User: I'm looking at a patch of ribonuclease H from Paracoccaceae that a nanobody covers: a proline-rich loop near the start of the chain, with the edges of two strands beside it. I'll number residues sequentially along each chain.
Target sequence: MNKAMTAALPPVPTCIVIYTGSSCQTQSEVGGHAAILCRYIDGELAKRMDRTGGDAQTTNNRMDMVAVIEGLKQIKLDEALPIFIVCGAQIIVRGMTEWLPGWIAKGWCNGKGEKIGNVDLWQEIIELCNGLNVTFLHASGHSGGPLQEEAHRLAVKARGQRKTRNVKFIKGEPA
Starting nanobody: EVQLVESGGGVVQPGGSLRLSCVASRISNFNGVMAWYRQTPGNQRDWLATIISGGNNEYADSVKGRFTVSRDNAKNTVYLQMNSLRPEDTALYYCRDANSDYWGQGTLVTVSS

Co-folded model of the target and the binder:
């Protein structure tokens, strides 16, 4: 089966999928982030919205988390559909699925008692997920399909932007 | 690159049961979202079920109550338990890794007397 000929199918037929991407230039610390929000109804894309933005001084890890945050901000407060967030960074998926309870129990410290990084962003992700049915997925490189690759390209293009930008695709409603 | 291999297909009589397996390889952390589909000739693949690690599994109405998904993370394996099989369940059954959008080659299930 050719990967390009299998359209990116959602994990369940009716859901929201947020494809996230990030980019950060190591020398300049200039970064970009992107979230592509897709609402699927009965296996078909009903609505798409892209959010992109930049940061003049940041890190790859922070941009990965900001992409998640900016995507989640577009979700209505009482959204009933399952939401899947596709991340290129495994640390976000493992943080949300494995490590978070331990960090919270230890006052945002790891097993060695050291303060973990990016607590501000972790806390914001938790708040945004409250009341929602959110599942985090890892997909990176060419294995993530066309929309995950596009999220990365949008993040690269967005490096240095000061404002988050919305681009709506005509078919469907906002998320 | 994830590689998926389905197995456990075969011939069963109506009302029978069968358990399919999907073994994932070339993966360092097997905790993603996996799904089962089936396909008959000339038709699109039909979604059957999605197993979500740490969440509620989802089922198509046509199989709810008869099919159950489960996983064994130590073996990187997802299962589809099929009970009360009907002739219309005859199909090629595929598993899919939603994280990487990889598919297996399928395993054939035939339900006939």
């Amino acid at each position: 089966m050719n990967k390009a000929m299998t359209a990116a199918l959602p994990p369940v037929p009716t859901c929201i999928v947020i494809y996230t991407g990030s980019s950060c230039q190591t020398q300049s610390e200039v970064g970009g982030h992107a979230a592509i929000l897709c609402r699927y109804i009965d296996g078909e894309l009903a609505k798409r919205m892209d959010r992109t933005g930049g940061d003049a001084q940041t890190t790859n890890n922070r941009m990965d988390m900001v992409a998640v945050i900016e995507g989640l901000k577009q979700i209505k407060l009482d959204e009933a559909l399952p939401i899947f967030i596709v991340c290129g960074a495994q640390i976000i998926v493992r943080g949300m699925t494995e490590w978070l309870p331990g960090w919270i129990a230890k006052g945002w410290c790891n097993g060695k008692g050291e303060k973990i990084g990016n607590v501000d962003l972790w806390q914001e992700i938790i708040e945004l997920c409250n009341g929602l049915n959110v599942t985090f997925l890892h997909a990176s490189g060419h294995s993530g399909g066309p929309l995950q690759e596009e999220a990365h390209r949008l993040a690269v293009k967005a490096r240095g932007q000061r404002k988050t930008r919305n681009v709506k695709f005509i078919k469907g409603e906002p998320a | 690159e994830v590689q998926l291999v389905e197995s456990g297909g075969g011939v069963v009589q109506p009302g029978g049961s069968l358990r399919l397996s999907c073994v994932a390889s070339r993966i360092s952390n097997f905790n993603g979202v996996m799904a089962w589909y089936r396909q008959t000739p000339g038709n699109q693949r039909d979604w059957l079920a999605t197993i979500i690690s740490g969440g509620n599994n989802e089922y198509a109405d046509s199989v709810k109550g008869r099919f159950t998904v489960s996983r064994d993370n130590a073996k990187n394996t997802v299962y589809l338990q099929m009970n009360s099989l009907r002739p219309e369940d005859t199909a090629l059954y595929y598993c899919r890794d939603a994280n990487s959008d990889y598919w297996g080659q399928g395993t054939l299930v035939t339900v006939s007397s």
What holds the two together at the outset?

Reply: Every pose and outcome here is a structure prediction model's reading of the interface, not a laboratory result. In that reading, the binder's W47, T50 and E58 gather around the target's V12, with W47 also against P13. T50's side chain hydrogen-bonds to the backbone of P11. I52 lies on F84 and T135, while V33 and N99 rest against L137. From CDR3, R96 hydrogen-bonds to the backbone of L9 and P10 and lies along L9, which W103 also touches, and A98 meets P11. The surface is mostly greasy, with exposed backbone to bond to.

User: Start in CDR2 with T50S+I52L. T50 has that bond to P11 and contact with V12; I52 covers F84 and T135. Is this variant predicted to bind worse than the working design?

Reply: Yes, far worse, so the starting design stays. The model doesn't settle on a trustworthy pose, so no new contacts can be read for S50 or L52. Both edits are chemically mild, which suggests a tightly fitted spot, but the pair can't say which one hurts.

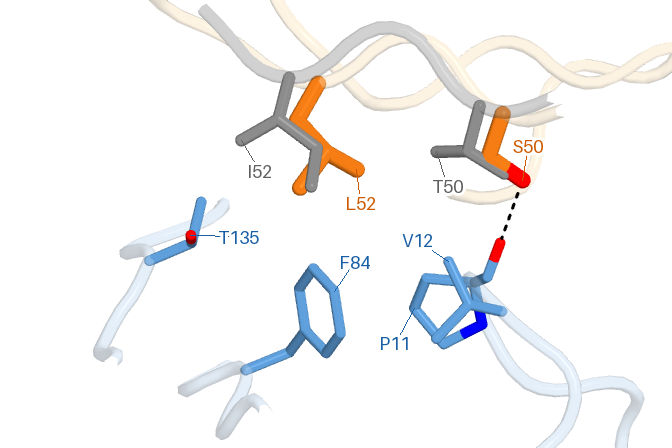
T50S+I52L in close-up, with the old side chains gray, the new ones orange and the target's P11, V12, F84 and T135 blue. Only one of the repeated predictions is pictured each time, with dashes for its possible hydrogen bonds; the text goes by what most predictions agree on, which may be fewer bonds.

User: Next door is S53, which has no lasting contact with the target. If the binder carried S53N, would its predicted binding get stronger?

Reply: No, it would stay about the same, and the edit isn't carried forward. N53 finds no lasting contact either. Swapping one small polar side chain for another probably matters little where neither meets the target.

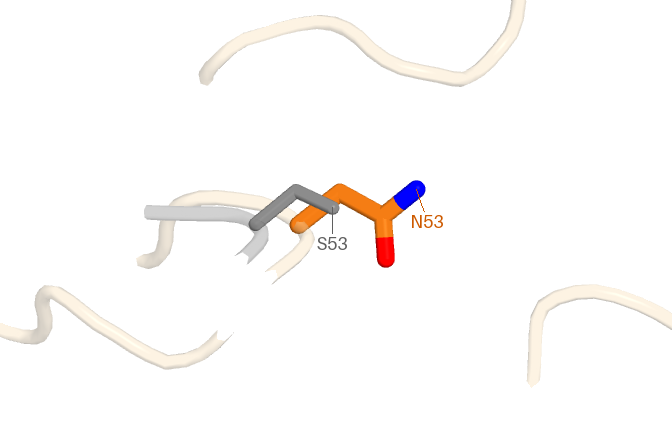
S53N in close-up, with no target residue near enough to be drawn.

User: Now CDR3, with R96H+Y102Q. R96 bonds to the backbone of the target's L9 and P10 and lies on L9; Y102 has no steady contact. Where is this variant predicted to land relative to the working design?

Reply: Below it, by a plain margin, so the working design is unchanged. No reliable pose comes out, and the new contacts are unknown. Histidine is shorter than arginine and may not keep R96's contacts, though Y102Q could share the blame.

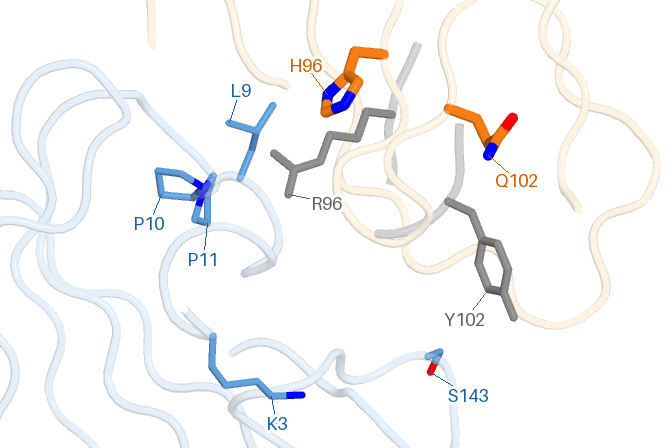
R96H+Y102Q in close-up, with the target's K3, L9, P10, P11 and S143.

User: Try N29L+T50G. N29, in CDR1, only grazes the target's Q90, while T50 has its P11 bond and V12 contact. Is the interaction likely to be reinforced?

Reply: No, the prediction is that it's badly undermined, and the working design stands. Again there is no dependable pose. Glycine has no side chain to make T50's bond or cover V12, a likely part of the loss, but N29L changed too.

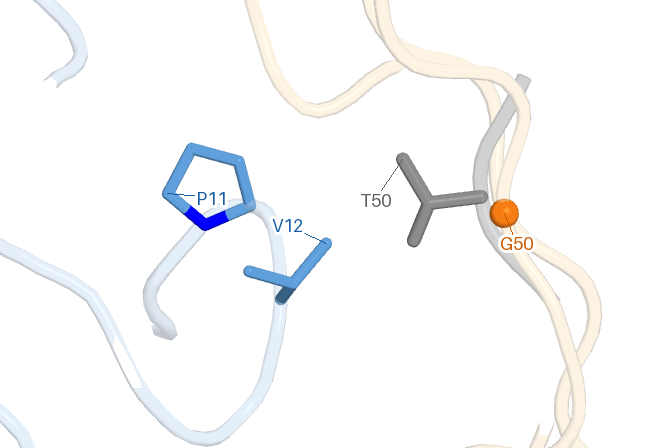
T50G, from the N29L+T50G variant, beside the target's P11 and V12.

User: What about S100P+D101I, further along CDR3? S100 comes lightly near the target's S143, and D101 lightly near A8 and L9. Is this variant predicted to be worse than the working design?

Reply: Yes, worse, and neither edit is kept. P100 has no steady contact, and I101 only skims A7. The new side chains gain no firm hold on the target, which fits the result without separating the two edits.

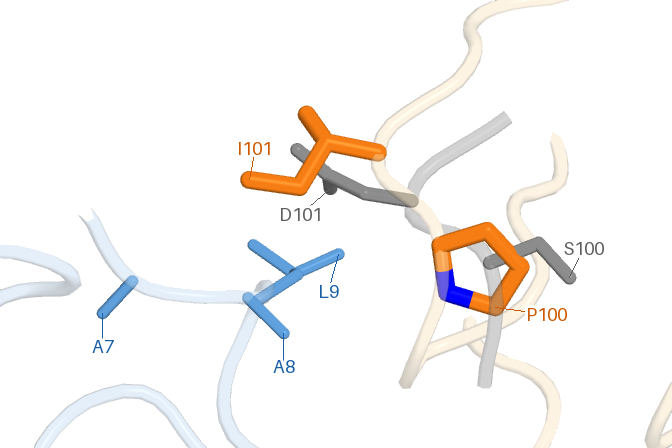
S100P+D101I near the target's A7, A8 and L9, with the old binder laid onto the new pose.

User: Then a single edit, I52A. I52 lies against F84 and T135. Would predicted binding get stronger with alanine there?

Reply: No, it would stay about the same, so I52 remains. A52 keeps T135 but loses F84, as expected of a smaller side chain. Elsewhere, the binder's E58 gains a hydrogen bond to the target's N133, which may offset the lost contact.

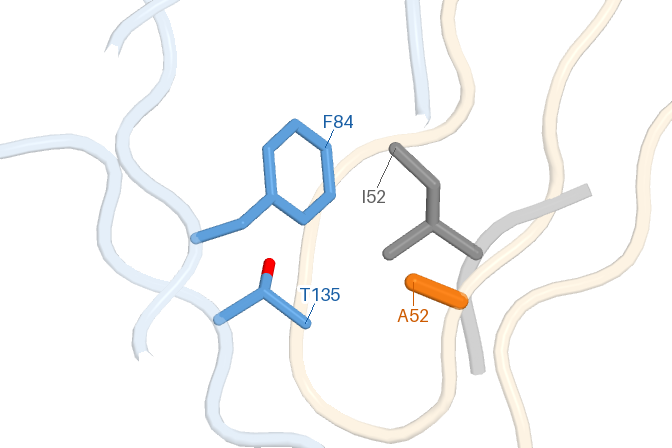
I52A in close-up, with the target's F84 and T135.

User: That brings up E58, which touches only V12 in the working design. Take F30R+E58Y, where F30 in CDR1 has no steady contact. Where is this variant predicted to land?

Reply: Above the working design, so both edits are carried forward. Y58 covers V12 and P82 and hydrogen-bonds to N133, while R30 still has no steady contact. The visible gain is at 58, where tyrosine offers an aromatic ring and a polar hydroxyl in place of a negative charge. Still, the edits came together, so F30R can't be ruled out as a contributor.

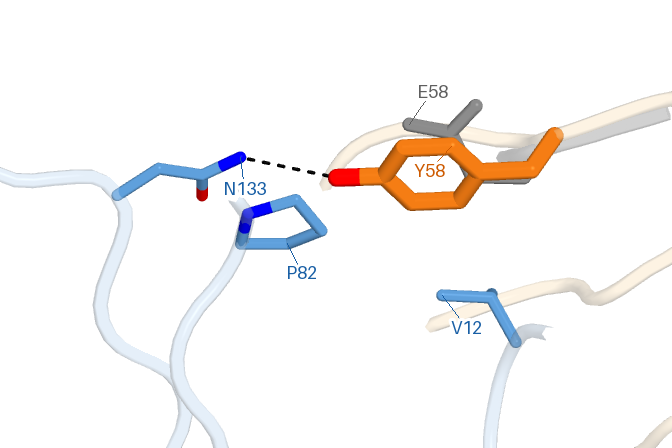
E58Y, from the F30R+E58Y variant, with the target's V12, P82 and N133.

User: With R30 and Y58 in place, go back to 96 with R96W alone. The arginine has its bonds to the backbone of L9 and P10 and its contact with L9. Is the interaction likely to be reinforced?

Reply: Yes, it's predicted to be reinforced, and W96 joins the working design. W96 lies on L9 without the arginine's hydrogen bonds. The pose shifts: Y58 gains contact with F84 but loses its bond to N133, and N99 no longer rests on L137. The likely reason is that a large aromatic side chain suits this greasy loop well enough to outweigh the lost bonds.

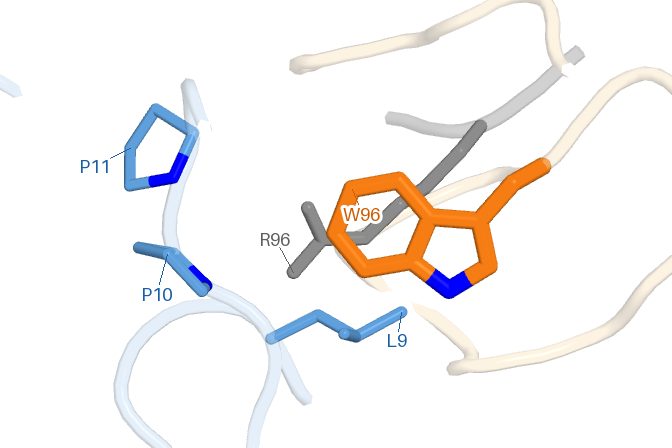
R96W in close-up, with the target's L9, P10 and P11.

User: Y58 now touches V12, P82 and F84. Is Y58M predicted to be worse than the working design?

Reply: Yes, worse, so Y58 stays. M58 touches the same three residues, so the contacts alone don't explain the drop. Methionine is greasy but lacks an aromatic ring, and that may be what counts here.

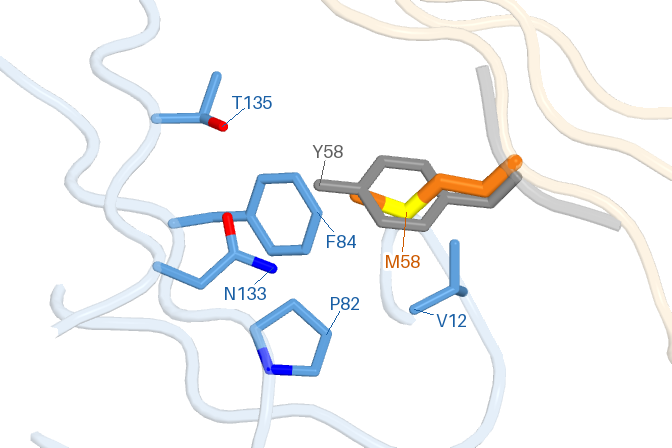
Y58M in close-up, with the target's V12, P82, F84, N133 and T135.

User: Back in CDR3, consider N99T+S100N. N99 lightly approaches the target's S140, H142 and S143, and S100 has no steady contact. Would predicted binding get stronger?

Reply: No, it would weaken, and the working design keeps N99 and S100. T99 and N100 each come only lightly near S143. Threonine lacks asparagine's amide, which may matter at 99, but the pair doesn't show which edit costs more.

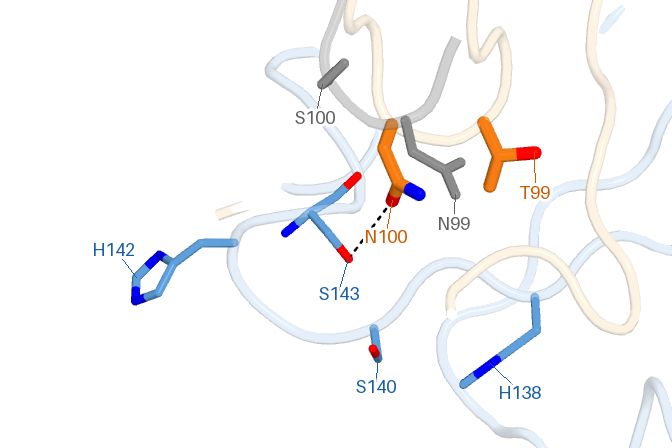
N99T+S100N in close-up, with the target's H138, S140, H142 and S143.

User: How about T50Y+Y58H? T50 still bonds to P11's backbone and touches V12; Y58 covers V12, P82 and F84. Where is this variant predicted to land?

Reply: Far below the working design, which is unchanged. No trustworthy pose emerges, so the new contacts can't be read. Tyrosine is much bulkier than threonine and may not fit at 50, but Y58H changed at the same time.

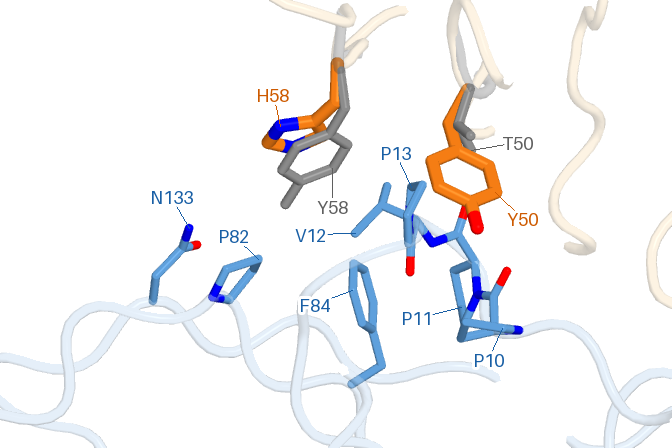
T50Y+Y58H, laid onto the earlier design's pose, with the target's P10, P11, V12, P13, P82, F84 and N133.

User: Then an aromatic swap at 58 with a return to arginine at 96: Y58W+W96R. Y58 touches V12, P82 and F84, and W96 lies on L9. Is the interaction likely to be reinforced?

Reply: No, it's predicted to be strongly undermined, so Y58 and W96 both stay. W58 keeps V12 and F84 but not P82, and R96 touches L9 without recovering its old hydrogen bonds. The pose shifts, T50 loses V12, and I52 trades F84 for L137. R96 gives up the broad aromatic surface at L9, a plausible part of the loss, but tryptophan at 58 isn't tested separately.

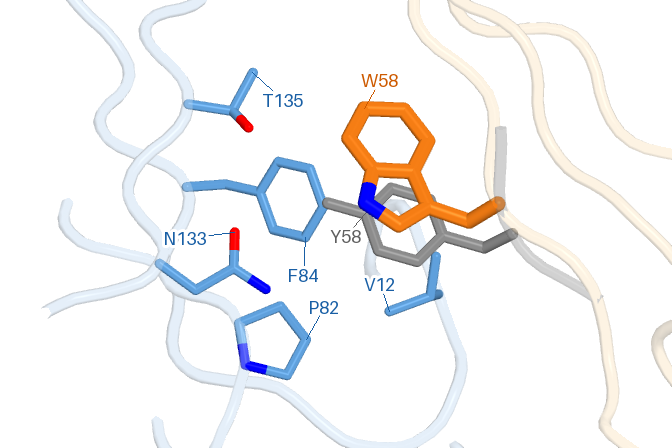
Y58W, from the Y58W+W96R variant, with the target's V12, P82, F84, N133 and T135.

User: Try N31T+Y58V. N31, in CDR1, only brushes the target's H138, and Y58 has its three contacts. Is this variant predicted to be worse?

Reply: Yes, far worse, and neither edit is adopted. V58 reaches only V12, losing P82 and F84, while T31 comes lightly near V93 and L137. Valine is probably too small to cover what tyrosine covers, though N31T may add to the damage.

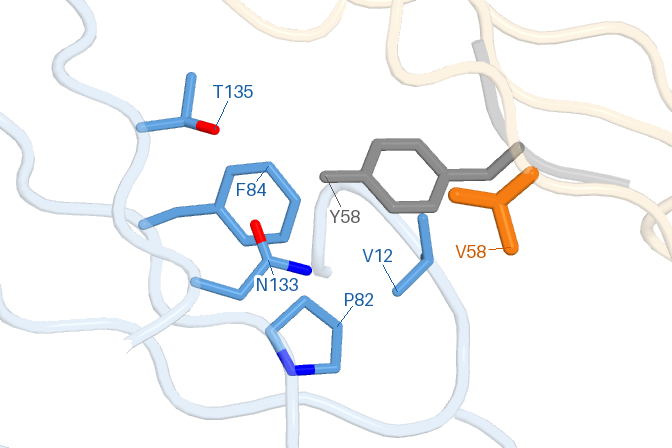
Y58V, from the N31T+Y58V variant, with the target's V12, P82, F84, N133 and T135.

User: Now S100N+D101H. In the working design neither S100 nor D101 has a steady contact. Would predicted binding get stronger?

Reply: Yes, it would get stronger, and both edits are carried forward. N100 hydrogen-bonds to the target's S143, and H101 bonds to the backbone of G144 and lies against that glycine. The pose shifts too: N31 now bonds to T97, Y58 regains its bond to N133, and W96 adds P10. In exchange, V33 loses P11 and Y58 loses F84. Polar side chains that can meet this loop probably help, but the two edits aren't separated.

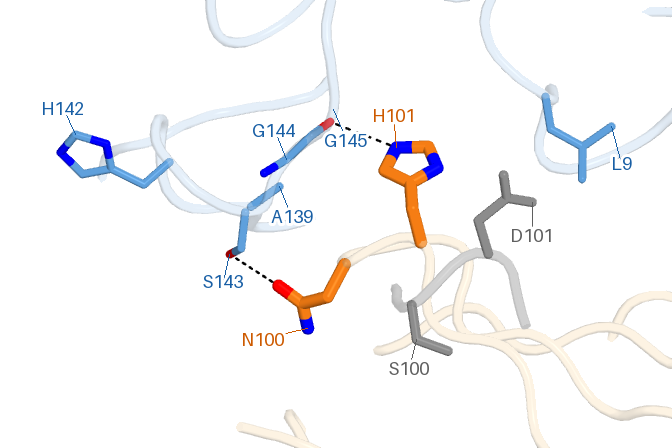
S100N+D101H in close-up, with the target's L9, A139, H142, S143, G144 and G145.

User: With that as the working design, take S53N+W96R. S53 still has no steady contact, and W96 covers L9 and P10. Where is this variant predicted to land?

Reply: Below it, so W96 stays. N53 touches nothing steadily. R96 does recover its hydrogen bonds to the backbone of L9 and P10 and lies on L9, yet the prediction still falls. That fits the idea that aromatic bulk is worth more than those bonds here, with the caution that S53N came along.

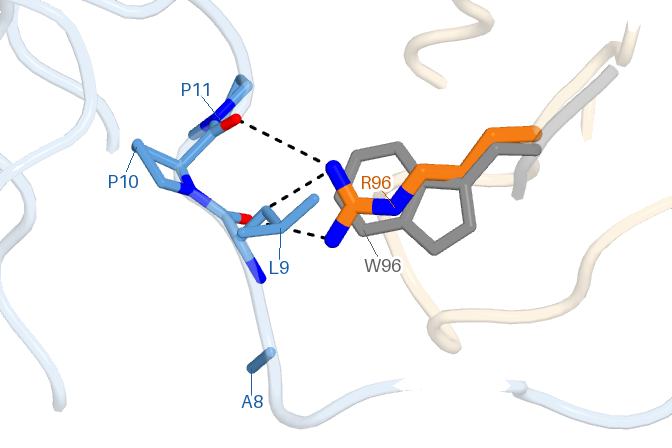
W96R, from the S53N+W96R variant, with the target's A8, L9, P10 and P11.

User: And N31F+W96R? N31 now rests on V93 and hydrogen-bonds to T97, while W96 covers L9 and P10. Is the interaction likely to be reinforced?

Reply: No, it's predicted to be strongly undermined, and the working design stands. F31 spreads over Q90, V93 and R94 but loses the bond to T97, which its side chain can't make. R96 bonds only to L9's backbone and lies on L9. Y58 swaps its N133 bond for contact with F84, A98 leaves P11, and N99 leaves L137. More greasy contact at 31 evidently doesn't make up for the combined losses, whose shares remain unknown.

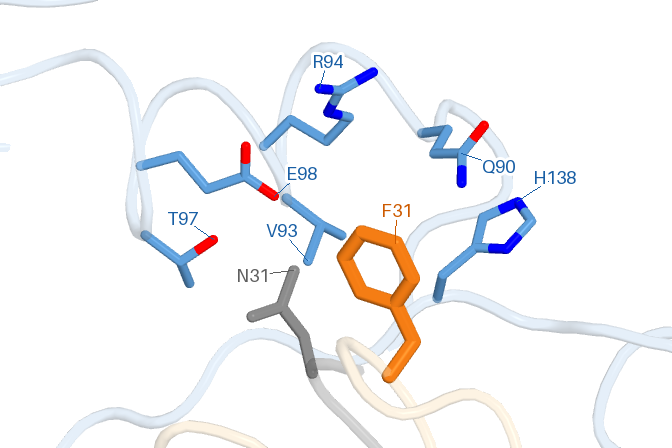
N31F, from the N31F+W96R variant, with the target's Q90, V93, R94, T97, E98 and H138.

User: So which design comes out best, and how does it compare with the start?

Reply: The best is the one carrying F30R+E58Y+R96W+S100N+D101H, predicted to bind far better than the starting nanobody, with a confident modelled interface. Whether it really binds is unknown.
Final nanobody: EVQLVESGGGVVQPGGSLRLSCVASRISNRNGVMAWYRQTPGNQRDWLATIISGGNNYYADSVKGRFTVSRDNAKNTVYLQMNSLRPEDTALYYCWDANNHYWGQGTLVTVSS

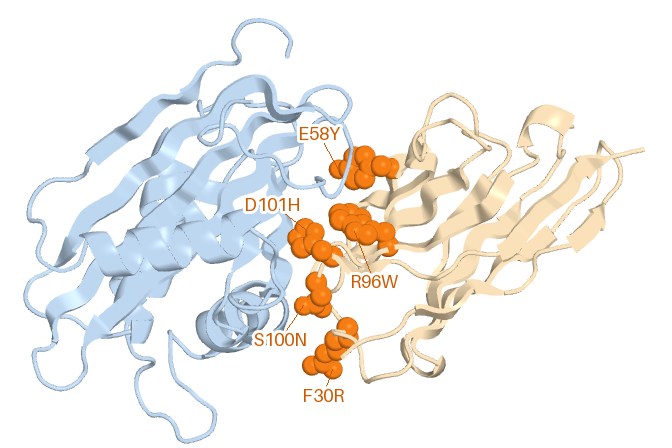
The whole final complex, with the target pale blue, the binder pale orange and the side chains that differ from the start shown as orange spheres.

User: What does this target want from a binder, then?

Reply: The predictions favor aromatic surface over the proline-rich loop, backed by polar side chains at the edges. At 96, tryptophan against L9 and P10 is the clearest preference: it improves the prediction on its own, and every variant returning to arginine falls, though always with another edit. At 58, tyrosine suits V12, P82 and N133. Methionine alone is worse there, while valine, histidine and tryptophan fail only in combinations.

At 50, keep threonine, which bonds to P11's backbone and touches V12. Serine, glycine and tyrosine all appear in variants that fall far, though never alone. I52 covers F84 and T135, but alanine is tolerated, so that position looks more forgiving. S53 faces no target residue and offers little to gain.

Near S143 and G144, asparagine at 100 with histidine at 101 is favored as a pair. Asparagine at 100 alongside N99T is not, so its company matters, and keeping N99 is the cautious choice. Proline at 100 with isoleucine at 101 also does worse. At 31, asparagine can bond to T97; threonine and phenylalanine appear only in losing pairs.

V33, Y37, W47, A98 and W103 also line the final interface, but no edit tests them. Above all, avoid trading a well-placed side chain for one that merely touches more surface, or adds a hydrogen bond, at the expense of the surrounding fit.